Biochemist: The target is a bacteriophage protein from Pseudomonadota: MANRLYPKYKEALLGAGVNLATGTIKAQLVDTDAYTYADADQFLSAIPAGARIGAAVTLANKTVAGGTFDADDIAFTSVPAGSGSASAAEAIVIYRDTGTPGTSELIAIIDTATGLPITPNGGNVSVTWAAGGIFSL

The starting antibody Fv is: VH: EVQLVQSGAEVKKPGESLKISCKGSGYTFTDLFIGWVRQMPGKGLEWMGIIYPADSHIRYSPSFQGQVTISADKSITTAYLQWSSLKASDTAMYYCARHLGRYSTAFGYWGQGTLVTVSS VL: DIVMTQTPLSSPVTLGQPASISCRSSQSLNMLRGTPKLSWLQQRPGQPPRLLIYKVSNRASGVPDRFSGSGAGTDFTLKISRVEAEDVGVYYCMQSTQLPYTFGGGTKVEIK

Predicted starting complex, target first:
Amino acid sequence: MANRLYPKYKEALLGAGVNLATGTIKAQLVDTDAYTYADADQFLSAIPAGARIGAAVTLANKTVAGGTFDADDIAFTSVPAGSGSASAAEAIVIYRDTGTPGTSELIAIIDTATGLPITPNGGNVSVTWAAGGIFSL
Amino acid sequence: EVQLVQSGAEVKKPGESLKISCKGSGYTFTDLFIGWVRQMPGKGLEWMGIIYPADSHIRYSPSFQGQVTISADKSITTAYLQWSSLKASDTAMYYCARHLGRYSTAFGYWGQGTLVTVSS
Amino acid sequence: DIVMTQTPLSSPVTLGQPASISCRSSQSLNMLRGTPKLSWLQQRPGQPPRLLIYKVSNRASGVPDRFSGSGAGTDFTLKISRVEAEDVGVYYCMQSTQLPYTFGGGTKVEIK
Repeated sequence: MANRLYPKYKEALLGAGVNLATGTIKAQLVDTDAYTYADADQFLSAIPAGARIGAAVTLANKTVAGGTFDADDIAFTSVPAGSGSASAAEAIVIYRDTGTPGTSELIAIIDTATGLPITPNGGNVSVTWAAGGIFSL
Repeated sequence: EVQLVQSGAEVKKPGESLKISCKGSGYTFTDLFIGWVRQMPGKGLEWMGIIYPADSHIRYSPSFQGQVTISADKSITTAYLQWSSLKASDTAMYYCARHLGRYSTAFGYWGQGTLVTVSS
Repeated sequence: DIVMTQTPLSSPVTLGQPASISCRSSQSLNMLRGTPKLSWLQQRPGQPPRLLIYKVSNRASGVPDRFSGSGAGTDFTLKISRVEAEDVGVYYCMQSTQLPYTFGGGTKVEIK
């Protein structure tokens, strides 16, 4: 799986400051032509609002086992077609939601999930995680 | 048709403030990122940062974070680069540049440059 | 930061002959899915930079087909199939796959 943990999140894990199994964890479709990744990215606020495609989806039935994080498959509903904001979703960003982008911690960026890349058309987008889980440490 | 027109050359002394401008035309200004690039005399290109004018989302190069301020005024389709206190080492050509399109981060359009000279 | 290393630093070329410019990144530009966001710029003497190639191999509007780009991973090449007098200038590669955006050191193309 060619998915990537954010370096700042790895620092938080090594410092024993976070727990992936608790809290509100969300997935967000992202246009990576409008959002450019940086190693220093730490919070959801690093992703411009215009690069976030449609509503984020809360992950359900999260598990942490054998160093692997997993959750139920998800669906993004009524994902807007590109119209001067975003026309293709190239990645999914996983983050811990605090309700405020400036404090919501980025966890992972995923561009190899089944269903990516997607050209949204106003309909639903289903995402199936790999059988081995969303990511492993 | 797409044009980025920069403010004119500046001659300044160390410690003075400066704000240079880049006026965009021929496109919807709020749709696309604008960046600033420094070229020191006889040297290559250095990326300083980018701004998304619709919401003023800014990403700075670590080398320039805290050294300059990037801003935009979407009502007059203008981006700015600003120093609170110039140093002699700020002597350079400064370009604004726009992403090629919504989905391409290459710098497709360039201003003519603003030469800034800082000397005692 | 991704360091972009260009070779050669200077490329004197006889008119009508090919030129080839290499750009190497310190890490793979395939960090995210899709075509690497590697572009090539031309700066003629006394002028601002001009986009030639974006996303490795796509020519920008108005760029002659004697310019071509190729590469993947860490190794990228700009070729000029037949150098013309107007091609004199400094050529830069740039990566915008991740921040900070970084440029190569430049390659001066000149007529000998």

Structural biologist: All structures and binding outcomes here are predictions, with no experiment behind them.

Biochemist: Numbering sequentially along each chain, what does heavy H57->Y/heavy R59->N/light Y101->L do?

Structural biologist: The modelled interface deteriorates sharply, so the starting design remains the parent. There, heavy H57 rests on target A46 and P48, and light Y101 on target T36. Heavy R59 forms a salt bridge with target D41 and hydrogen-bonds to the T36 and A46 backbone. Asparagine lacks that reach and charge, but this candidate cannot be placed reliably, leaving the cause uncertain.

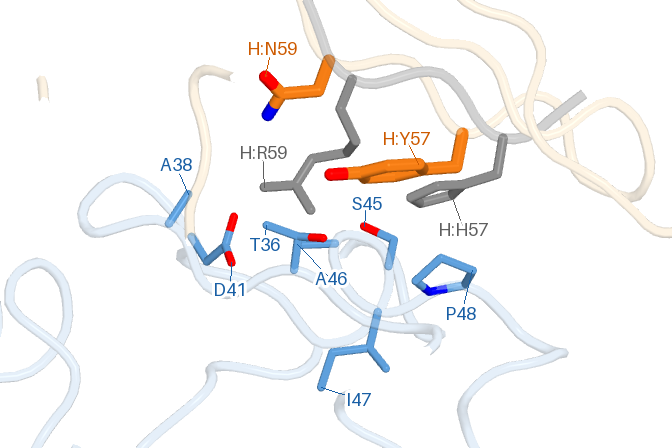
Heavy H57->Y/heavy R59->N is shown near target T36, D41, A46 and P48, with old side chains gray, new ones orange and target residues blue. Only one of the repeated predictions is pictured each time, with dashes for its possible hydrogen bonds; the text counts only contacts that most of the models share.

Biochemist: What about light M31->F/light R33->K?

Structural biologist: It comes out far ahead in the prediction and becomes the parent. Light M31 only grazes target R4, whereas phenylalanine lies against R4, Y37 and I109. Light 33 trades target P117 for A2 and D111, its backbone hydrogen-bonding to D111, while light L32 gains target N3 and D111. The broader packing probably helps, though neither mutation is isolated.

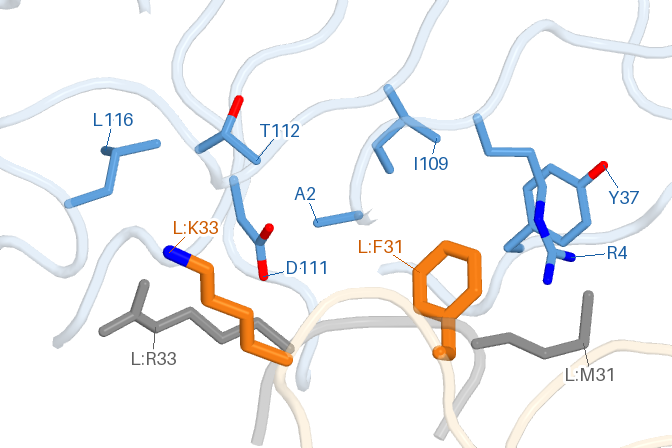
Light M31->F/light R33->K appears beside target A2, R4, Y37, I109 and D111.

Biochemist: And heavy Y103->S/light F31->L/light Q98->M?

Structural biologist: That is predicted to impair binding and is dropped. Heavy S103 gains a hydrogen bond to target D33, but the smaller light L31 misses target I109, and light L32 loses target N3. Light M98 keeps target Y37 but lacks the amide that hydrogen-bonds to R4. The losses apparently outweigh the gain.

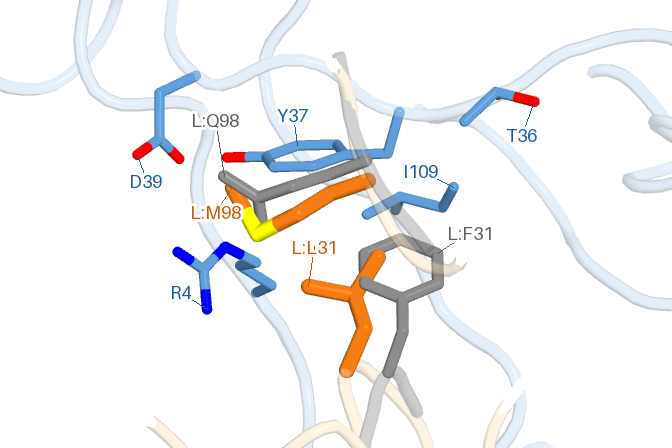
Light F31->L/light Q98->M is drawn with target R4, Y37 and I109.

Biochemist: How does heavy Y103->D/light T35->Q fare?

Structural biologist: The modelled interface improves, and both mutations carry forward. The contacts don't explain why: heavy 103 only brushes target D33 before and after, and neither residue at light 35 makes a lasting contact.

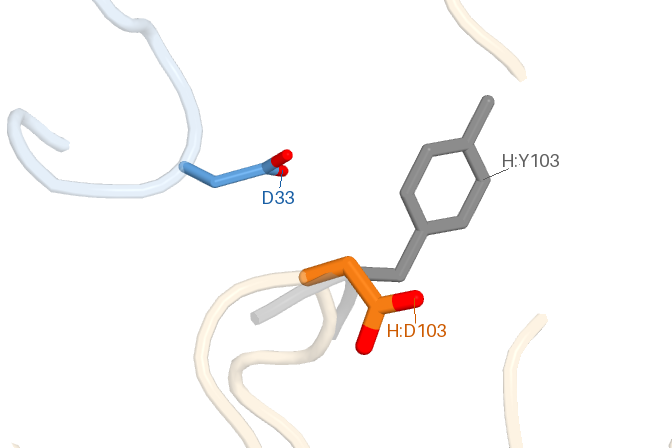
Heavy Y103->D is shown beside target D33.

Biochemist: What happens with heavy R59->W/light L32->Y?

Structural biologist: It is predicted to bind much more weakly, so the parent stays. No dependable pose emerges. Tryptophan cannot replace the salt bridge to target D41, and tyrosine may be too bulky for leucine's place against target N3, I109 and D111. Either could be responsible.

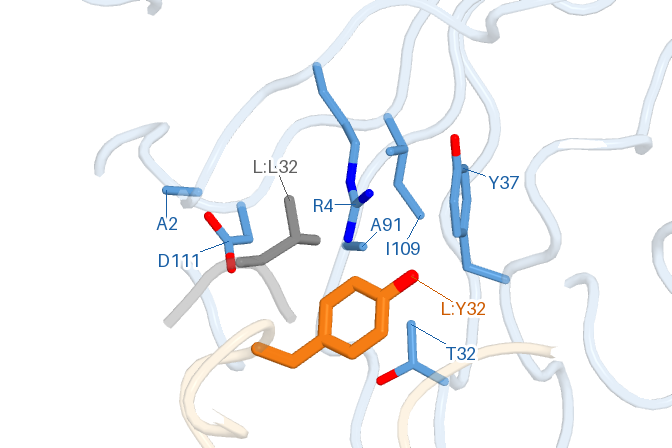
Light L32->Y appears with target A2, T32, I109 and D111.

Biochemist: And light K33->R/light L99->A?

Structural biologist: This candidate comes out behind in the prediction and is set aside. Light R33 adds a salt bridge to target D111. Light A99 keeps the backbone hydrogen bond with target Y37 but loses leucine's packing against T36 and A38, and heavy R59 loses its bond to target A46. Shortening the leucine is a plausible cost.

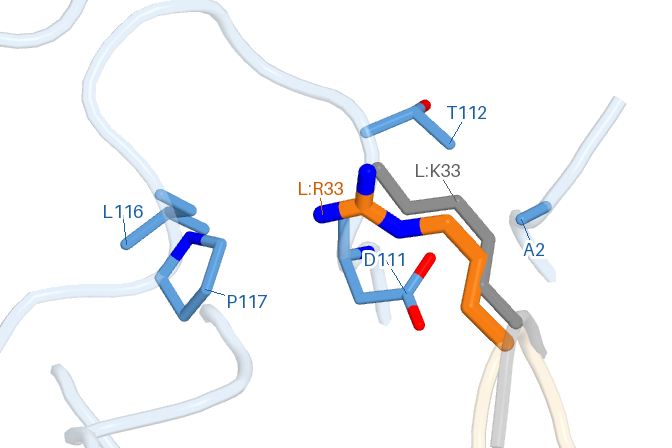
Light K33->R is drawn near target A2, D111 and T112.

Biochemist: What comes of heavy F33->Y/light Q98->Y?

Structural biologist: The modelled interface deteriorates, leaving the parent in place. Heavy Y33 still lies against target A34 and adds a hydrogen bond to its backbone. Light Y98, like glutamine, bonds to target R4 and touches Y37. These contacts leave the decline unexplained.

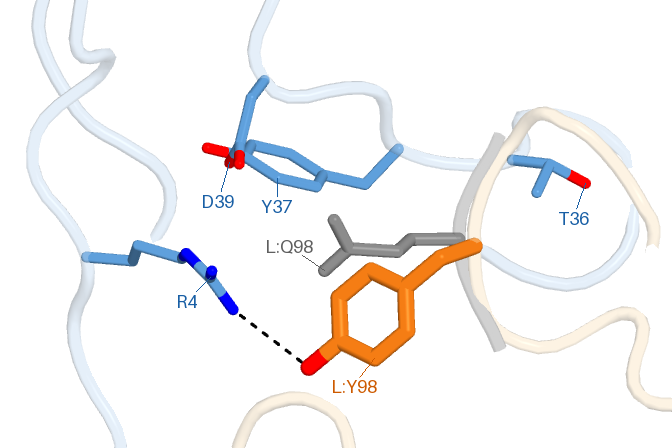
Light Q98->Y is shown with target R4 and Y37.

Biochemist: How about heavy F33->Y/heavy D55->E/light K37->R?

Structural biologist: It is predicted to bind more tightly and becomes the parent. Heavy D55 hardly reaches target A49 and G50, while the longer glutamate hydrogen-bonds to their backbone and nestles against P48 and A49. Heavy Y33 again bonds to target A34, and heavy Y52 gains packing with target P48 and S85, plus a bond to the S85 backbone. Light R37 preserves lysine's bond to the target T32 backbone and its salt bridge with D33. The added backbone bonds may underlie the gain.

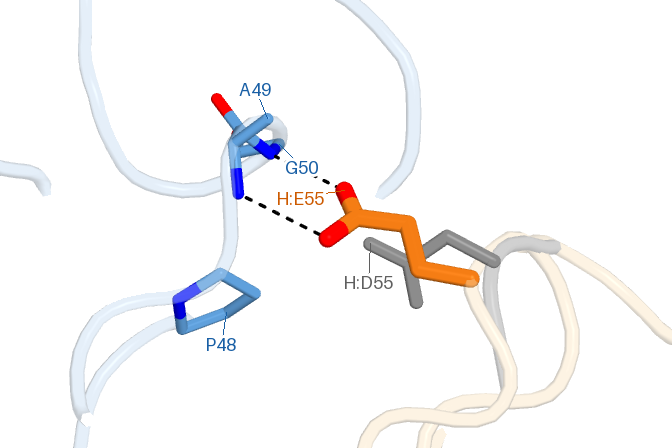
Heavy D55->E appears beside target P48, A49 and G50.

Biochemist: What does light R37->N/light Y101->V do?

Structural biologist: It falls far behind in the prediction and is discarded. Short, neutral light N37 loses target T32 and D33, and light V101 loses tyrosine's faint touch on target T36. Heavy Y33 and Y52 also give up packing with target A34 and S85, respectively. Light K55 picks up a salt bridge to target D33, apparently without compensating.

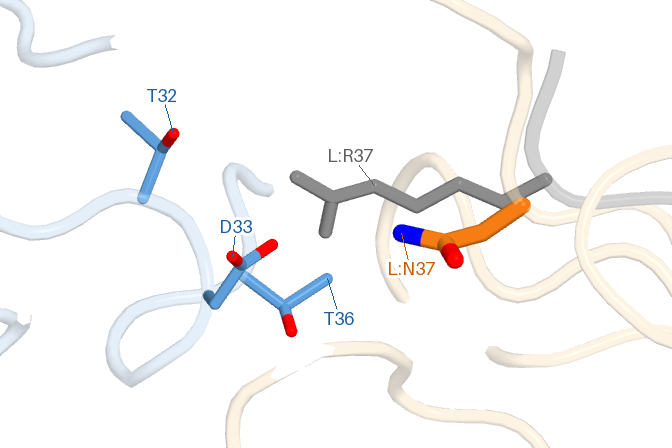
Light R37->N is drawn with target T32, D33 and T36.

Biochemist: And heavy E55->Q/light L32->K/light Y101->N?

Structural biologist: These are predicted to impair binding severely, and none is kept. The pose is too uncertain to give new contacts. Lysine would bring charge where light L32 meets hydrophobic target A2 and I109, glutamine might weaken heavy E55's bonds to the target backbone, and light 101 loses its ring.

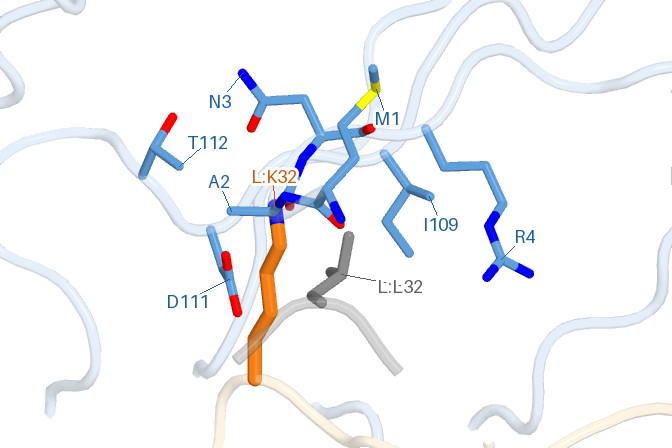
Light L32->K is overlaid on the parent's pose near target A2, N3, I109 and D111.

Biochemist: What about heavy Y33->F/light K33->R?

Structural biologist: Predicted binding is essentially unchanged, so the parent stands. Heavy F33 loses the hydrogen bond to target A34, while light R33 gains a salt bridge with target D111 and a bond to the L116 backbone. The effects may cancel, or both may be small. This hints that light L99->A caused the earlier setback alongside this arginine.

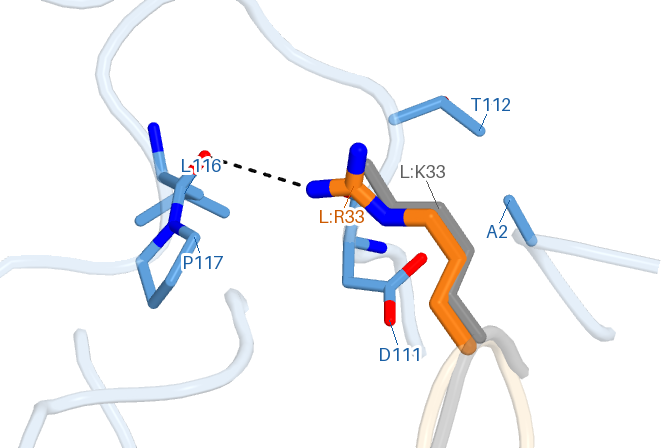
Light K33->R is shown near target A2, D111 and L116.

Biochemist: How does heavy E55->D/heavy D103->Y/light L32->F compare?

Structural biologist: The modelled interface deteriorates greatly, and the parent is retained. Heavy D55 loses the bonds to target A49 and G50, and heavy Y52 leaves target P48 and S85. Light F32 meets target T32 instead of leucine's patch around I109, suggesting a shifted pose. Heavy Y103 engages target D33, G84 and S87, seemingly too little to offset this.

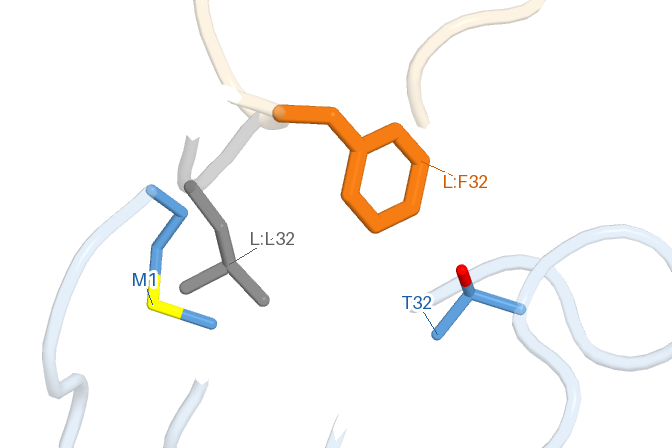
Light L32->F appears near target M1 and T32, with the parent overlaid on the candidate's pose.

Biochemist: And heavy Y52->L/heavy R59->H?

Structural biologist: It is predicted to bind far more weakly and is not adopted. Without a trustworthy pose, I can only infer why. Leucine lacks a hydroxyl for bonding to the target S85 backbone, and the shorter, mostly neutral histidine probably cannot span target T36, D41 and A46.

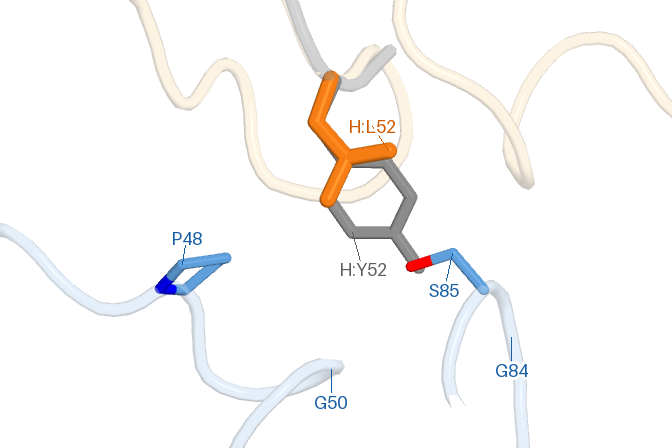
Heavy Y52->L is overlaid on the parent's pose beside target P48 and S85.

Biochemist: What happens with heavy E55->V/heavy D103->R/light Y101->N?

Structural biologist: It comes out far behind the parent in the prediction. Heavy R103 forms salt bridges with target D31, D33 and E90, but heavy V55 and light N101 make no stable contact. Heavy Y33 stops packing against target A34, and heavy Y52 loses target P48 and its bond to S85. Charge pairing apparently cannot make up for those losses.

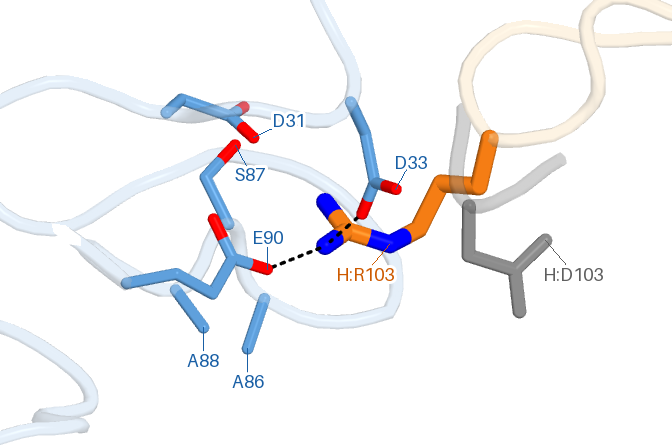
Heavy D103->R is drawn with target D31, D33 and E90.

Biochemist: Which design is best overall?

Structural biologist: The current parent, predicted to bind far more tightly than the start. It carries heavy F33->Y/D55->E/Y103->D and light M31->F/R33->K/T35->Q/K37->R: VH: EVQLVQSGAEVKKPGESLKISCKGSGYTFTDLYIGWVRQMPGKGLEWMGIIYPAESHIRYSPSFQGQVTISADKSITTAYLQWSSLKASDTAMYYCARHLGRDSTAFGYWGQGTLVTVSS VL: DIVMTQTPLSSPVTLGQPASISCRSSQSLNFLKGQPRLSWLQQRPGQPPRLLIYKVSNRASGVPDRFSGSGAGTDFTLKISRVEAEDVGVYYCMQSTQLPYTFGGGTKVEIK

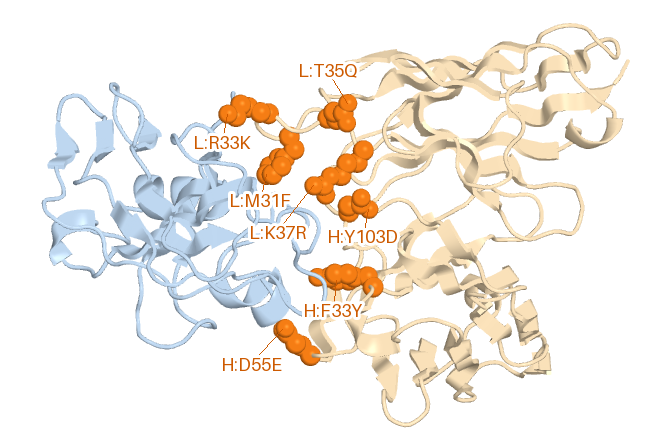
The whole final complex shows the target in pale blue and the binder in pale orange, with side chains that differ from the start as orange spheres.

Biochemist: So what does this target want from a binder?

Structural biologist: The predictions favor heavy-chain side chains that reach the target's backbone: tyrosines at 33 and 52, glutamate at 55, histidine at 57, and arginines at 102 and 59, the latter also pairing with target D41. On the light chain, they favor hydrophobic F31 and L32 around target I109, and L99 against target T36 and A38. Polar support comes from light Q98 at target R4, and lysine or arginine at light 33 and 37, beside target D111 and D33 respectively.

Because the mutations come in groups, individual preferences remain inferences. Still, the predictions argue against replacing heavy R59, light L32 or even the lightly contacting light Y101, since every such candidate falls far behind. They also discourage trading established packing and backbone hydrogen bonds for extra salt bridges.